Engineer: The target, a bacterial lipoprotein or perhaps one domain of it, ends in a phenylalanine, an aromatic ring at the very tip of the chain. Its sequence is: MEVSQREYRRSRLAALCLVLSSSFLWRCSINDPAFGEVDGVESRDQEQADQVVSTLAADVVSLEVTGGPNAYTFSVEIASPDKGCHQYVDWWEVLTEEGDLVYRRILTHSHVDEQPFVRSGGPVAIDSDTVVVVRAHMHPGGYGGTAMMGTVNTGFEEIPFDPDFALEVEDEPPQPTGCAF

Our starting minibinder is: QNPGLSLVEQLYQALYQGDEEEAYRLYRQIMRADLGPPADEGQAQRNDERTERIFQRNLAEFQRQQ

This is the structural model for those sequences.
Amino acid sequence: MEVSQREYRRSRLAALCLVLSSSFLWRCSINDPAFGEVDGVESRDQEQADQVVSTLAADVVSLEVTGGPNAYTFSVEIASPDKGCHQYVDWWEVLTEEGDLVYRRILTHSHVDEQPFVRSGGPVAIDSDTVVVVRAHMHPGGYGGTAMMGTVNTGFEEIPFDPDFALEVEDEPPQPTGCAF
Amino acid sequence: QNPGLSLVEQLYQALYQGDEEEAYRLYRQIMRADLGPPADEGQAQRNDERTERIFQRNLAEFQRQQ
Repeated sequence: MEVSQREYRRSRLAALCLVLSSSFLWRCSINDPAFGEVDGVESRDQEQADQVVSTLAADVVSLEVTGGPNAYTFSVEIASPDKGCHQYVDWWEVLTEEGDLVYRRILTHSHVDEQPFVRSGGPVAIDSDTVVVVRAHMHPGGYGGTAMMGTVNTGFEEIPFDPDFALEVEDEPPQPTGCAF
Repeated sequence: QNPGLSLVEQLYQALYQGDEEEAYRLYRQIMRADLGPPADEGQAQRNDERTERIFQRNLAEFQRQQ
């Protein structure tokens, strides 16, 4: 605790300046529960508490879509507990609401130092109003993290892991063929 | 340099042969393909610097195990 003894000269004035800079009302009040952005944080906190139970899970944390119908490119941001080729995200994928696999992006390396990471893939053959689920898969551990659901037209929102949704898709091709280093 | 092998397979072949320059070239190619085109030259440089750092760390571990 190295005390800054420099507050001395005009410390009484410096203290008043600090109080003025503490227009704390502007940040605390703005960040009160009444603002929509705070509701997302509060929901994420509760959702994150549930997700922390699964330590081998990869979370889809955001995504962006470019291109046009039947040829979209999805750019998917993932947060995952990568530790090398023995523990990494080996794919992310796009499924219909019915659980049919539309597109899978095979990943070929671990992202230990690059967290979160973004990887793009396509073409994703859907139209702009097709409802899809985007999720990531860990080697080992499988599914377990937050996914994102929505349409290209209306955007995507986080959804919690659903242990009953399309687990059999895990065995469908394409499958990983190797992990580089 | 080994047509008929995937890039990952070629990388490991170069590593087992002790050809560090070829291994790095292949690793960099894999990482660049995975990342896609960089947004600008600054990002390209940051991506390559990270790739080299990770490669050297992982190469050192690979060699320790041989």

Analyst: Every structure and outcome here is computed, with nothing measured in a lab. The starting design has no reliably predicted position on the target. We compare each variant with the best design so far, the reference.

Engineer: Would Y27R with P37Q help or hurt the interaction?

Analyst: Hurt, by prediction. Binder Tyr27 is in helix 2 and Pro37 in a loop. Neither design docks convincingly, so contacts cannot explain the drop.

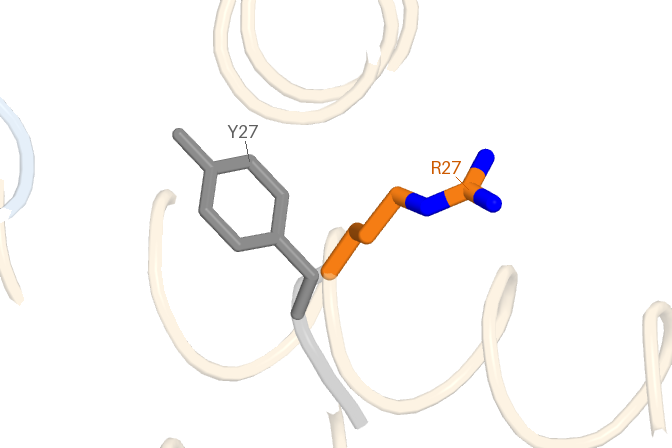
Y27R, with no target residue near enough to draw; close-ups show old side chains in gray, new ones in orange and target residues in blue. Only one of the repeated predictions is pictured each time, with dashes for its possible hydrogen bonds; the text follows the consensus of the predictions, so the two can differ.

Engineer: Do F55L and N58Y make a better or a worse binder?

Analyst: A worse one, as modelled. Both are in helix 3, but the placement remains too uncertain to suggest why. The starting design stays the reference.

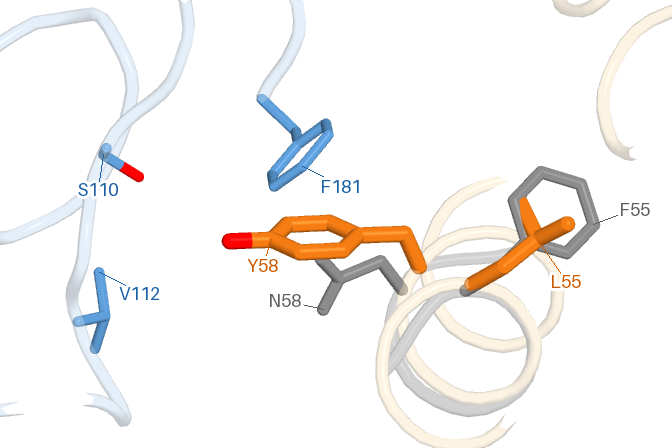
F55L and N58Y, with target Ser110, Val112 and Phe181.

Engineer: Does L11F cost us anything?

Analyst: No, predicted binding improves greatly. A well-defined complex appears, with the new Phe11 in helix 1 resting against target Ala180 and Phe181. The larger, flat ring probably fits this hydrophobic tail better than leucine does. L11F carries forward.

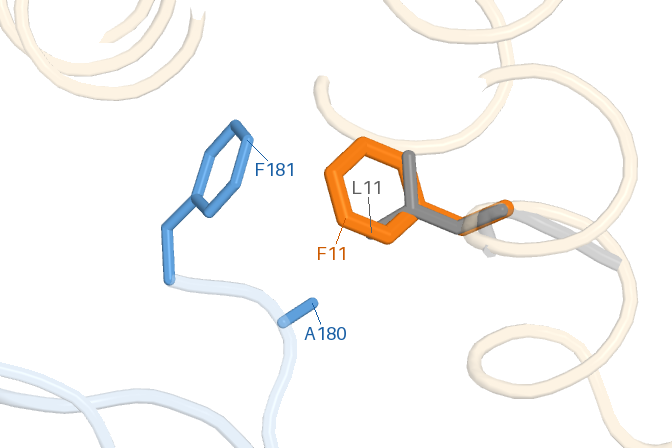
L11F, with target Ala180 and Phe181.

Engineer: Tell me whether V8L leaves binding better or worse than the reference.

Analyst: Worse, the prediction says. Binder Val8 in helix 1 nestles against target Thr108, Gly178, Cys179 and Ala180. Leucine loses Thr108, and binder Tyr12 loses its hydrogen bond to the backbone of target Phe181. The longer side chain may disturb a close fit.

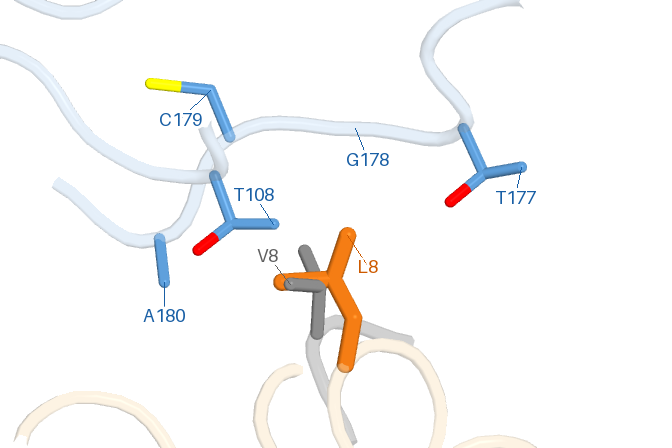
V8L, with target Thr108 and Thr177 through Ala180.

Engineer: Would Y27R on its own help or hurt?

Analyst: It is predicted to hurt badly. In the reference, binder Tyr27 lies against target Ala180 and Phe181; with arginine, the complex is no longer well defined. A flexible, charged side chain is probably a poor substitute for a ring on this nonpolar surface.

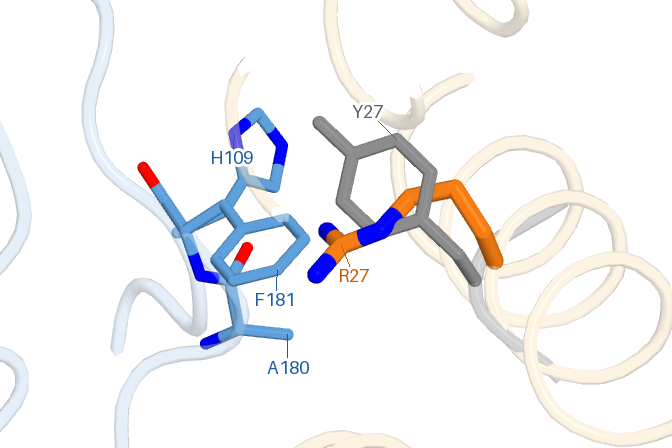
Y27R, with target His109, Ala180 and Phe181.

Engineer: Is the binder better or worse with I54K and F62W?

Analyst: Better, as computed. Both are in helix 3. Ile54 only grazes target Asp113, whereas Lys54 hydrogen-bonds to target His109 and the backbone of Ser110. Phe62 just brushes target Phe181, whereas the broader Trp62 presses against it. The binder shifts, and its Arg50 loses a salt bridge with target Glu114. Either change could account for the gain, and both enter the reference.

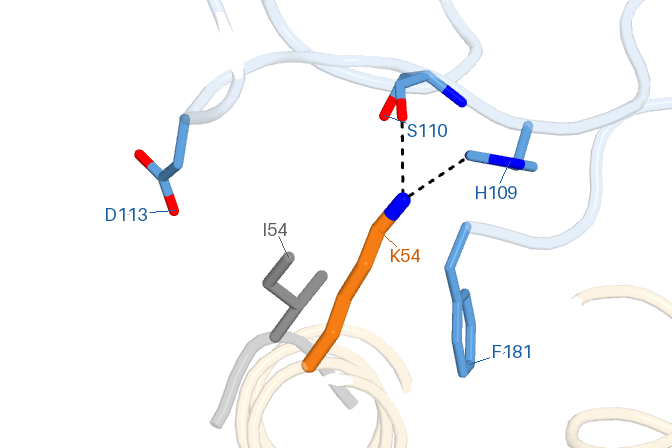
I54K, with target His109, Ser110, Asp113 and Phe181.

Engineer: Do we lose anything with Y12R and R57N?

Analyst: Yes, a great deal of predicted binding. Binder Tyr12 in helix 1 hydrogen-bonds to the backbone of target Cys179 and Phe181 and leans on Cys179 and Ala180. Binder Arg57 in helix 3 forms a salt bridge with target Asp113. The variant gives up both the ring and that charge pairing, and has no dependable placement. We cannot divide the blame.

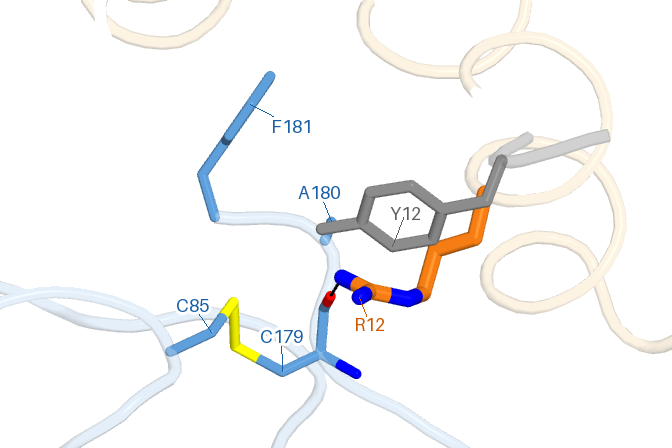
Y12R, with target Cys85, Cys179, Ala180 and Phe181.

Engineer: Does N58D leave us better or worse off?

Analyst: Worse off, by prediction. Asparagine and aspartate at this helix 3 position both touch target Phe181, but binder Lys54 loses its hydrogen bonds to target His109 and Ser110. The new negative charge, a helical turn away, may draw the lysine from its partners.

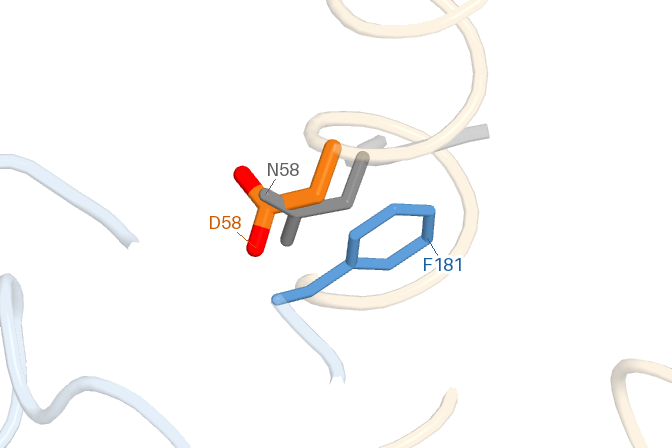
N58D, with target Phe181.

Engineer: Would D34S with K54A help or hurt?

Analyst: Hurt severely, in the model. Binder Asp34 in helix 2 forms salt bridges with Arg105 and Arg119 on the target's strands, and hydrogen-bonds to Arg105 and His109. Serine lacks its charge, and alanine cannot make Lys54's hydrogen bonds. The docking becomes uncertain, plausibly because these polar anchors go together.

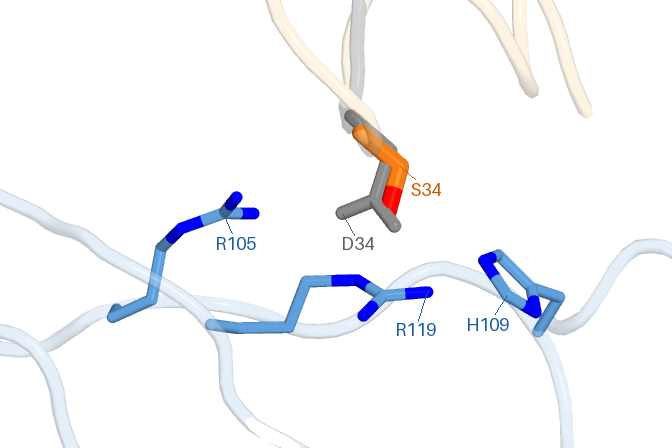
D34S, with target Arg105, His109 and Arg119.

Engineer: Would you call F11I with D34F a better or a worse binder?

Analyst: A far worse one, as predicted, with no convincing complex. Isoleucine removes the ring that meets target Ala180 and Phe181, while phenylalanine offers the target's arginines no negative charge. Either could be damaging.

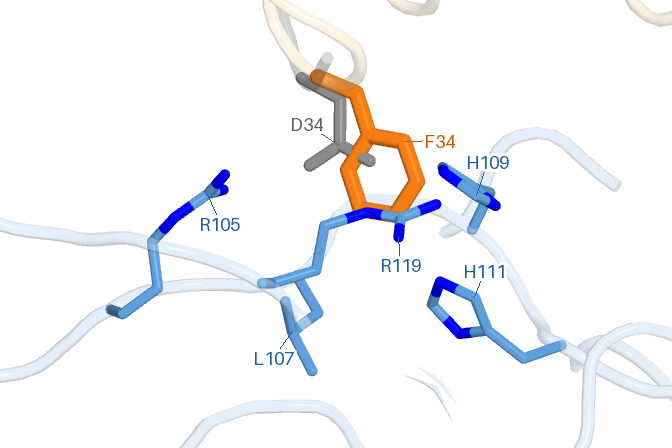
D34F, with target Arg105, Leu107, His109, His111 and Arg119.

Engineer: Is there a cost to R57F?

Analyst: Yes, computed binding falls. The salt bridge to target Asp113 disappears, and Phe57 finds no lasting contact in exchange. That suggests the positive charge is useful, though the complex holds together without it.

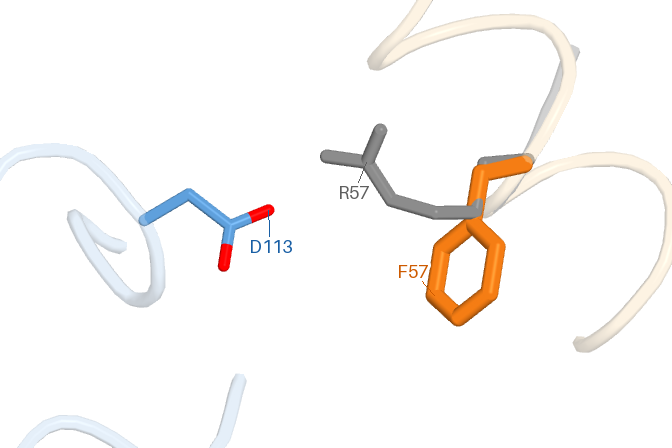
R57F, with target Asp113.

Engineer: Tell me whether V8H binds better or worse than the reference.

Analyst: Worse, in prediction. Histidine keeps valine's contacts and adds a hydrogen bond to the backbone of target Thr108. But the binder moves: its Ile30 gains contact with target Ala180, while its Tyr12 stops resting on Cys179. As with leucine, extra bulk may unsettle the fit, and a new hydrogen bond need not compensate.

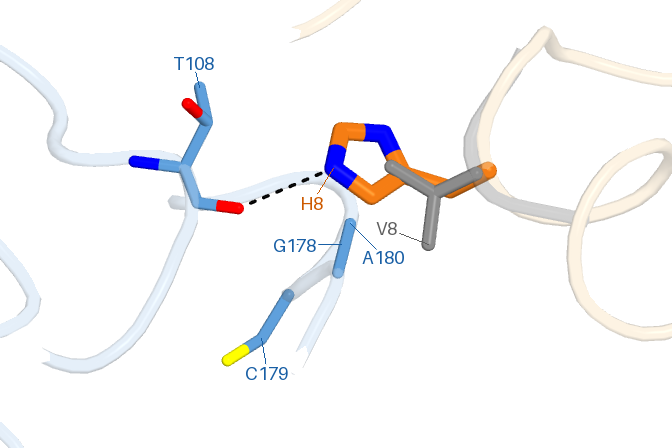
V8H, with target Thr108, Gly178, Cys179 and Ala180.

Engineer: Would Y27E and N58V help or hurt?

Analyst: Hurt heavily, by prediction, leaving the binder's position unresolved. Both original residues touch target Phe181. Glutamate, like arginine earlier, replaces Tyr27's ring with a charge, though valine, which favors helices poorly, may contribute too.

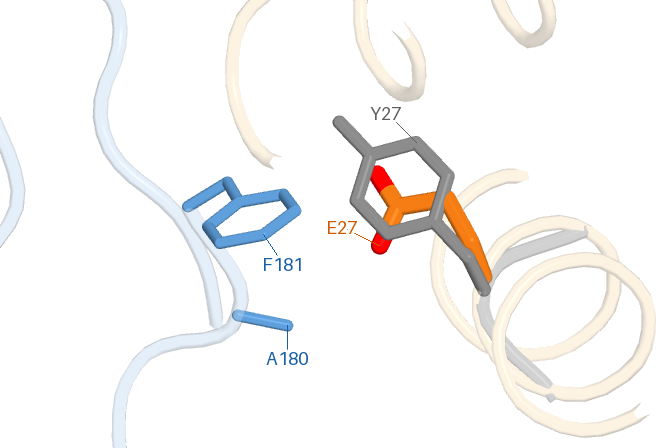
Y27E, with target Ala180 and Phe181.

Engineer: Do V8K and L35K give a better or a worse binder?

Analyst: Much worse, as modelled, and again without reliable docking. Lys8 puts a long, charged side chain into valine's snug spot. Leu35 in helix 2 only skims target Arg119, and a lysine there could be repelled. Their effects cannot be separated.

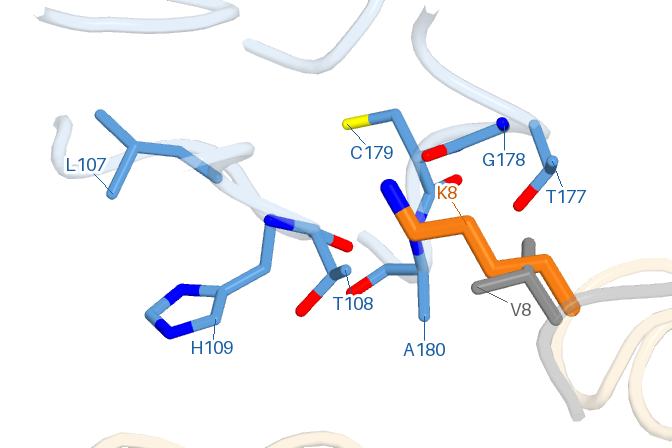
V8K, with target Leu107 through His109 and Thr177 through Ala180.

Engineer: Do Y12H and L35S cost us binding?

Analyst: No, predicted binding rises. His12 keeps the hydrogen bond to the backbone of target Cys179 but drops tyrosine's other contacts. Ser35, like leucine, hardly reaches target Arg119. Binder Ile30 now meets target Ala180 and binder Asp34 settles against target His109, while binder Val8 leaves Ala180. The contacts do not clearly explain the gain or single out either change. Both are kept.

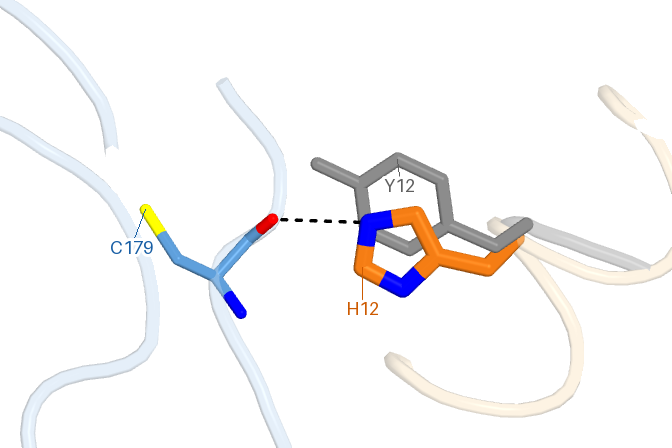
Y12H, with target Cys179.

Engineer: Which design is best overall?

Analyst: That one, carrying L11F, Y12H, L35S, I54K and F62W. It is predicted to bind far better than the start, with a confidently modelled interface: QNPGLSLVEQFHQALYQGDEEEAYRLYRQIMRADSGPPADEGQAQRNDERTERKFQRNLAEWQRQQ

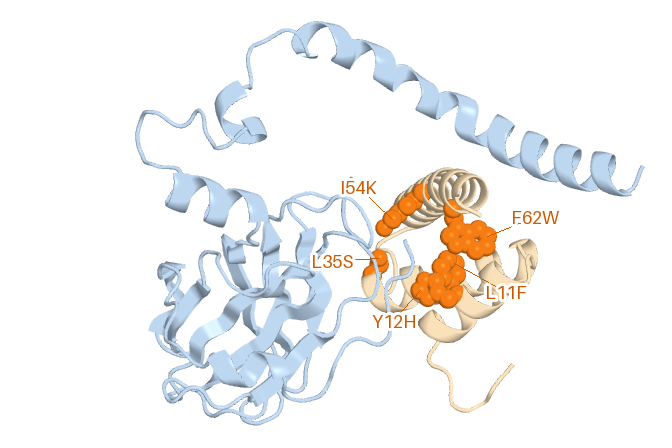
The final complex, with the target in pale blue, the binder in pale orange and side chains that differ from the start as orange spheres.

Engineer: So what does this target want from a binder?

Analyst: The predictions favor a largely aromatic cradle for the target's Ala180 and Phe181. Binder Phe11 and Tyr27 have the clearest support, each from a single change. Leu15, Phe55, Asn58 and Trp62 also surround Phe181, and Ile30 meets Ala180. Along the rest of the tail, they favor compact valine at binder position 8 and a hydrogen bond from position 12, finally histidine, to the Cys179 backbone. Binder Ser6 and Glu9 contact target Thr177, though neither is varied.

Beside that cradle, they favor matched polar groups: binder Asp34 for target Arg105 and Arg119, Lys54 for His109 and Ser110, and Arg57 for Asp113. The evidence for Asp34 and Lys54 comes only from paired changes. They disfavor larger side chains at binder position 8, a charge at 27, aspartate at 58, and removing the charges at 34, 54 or 57.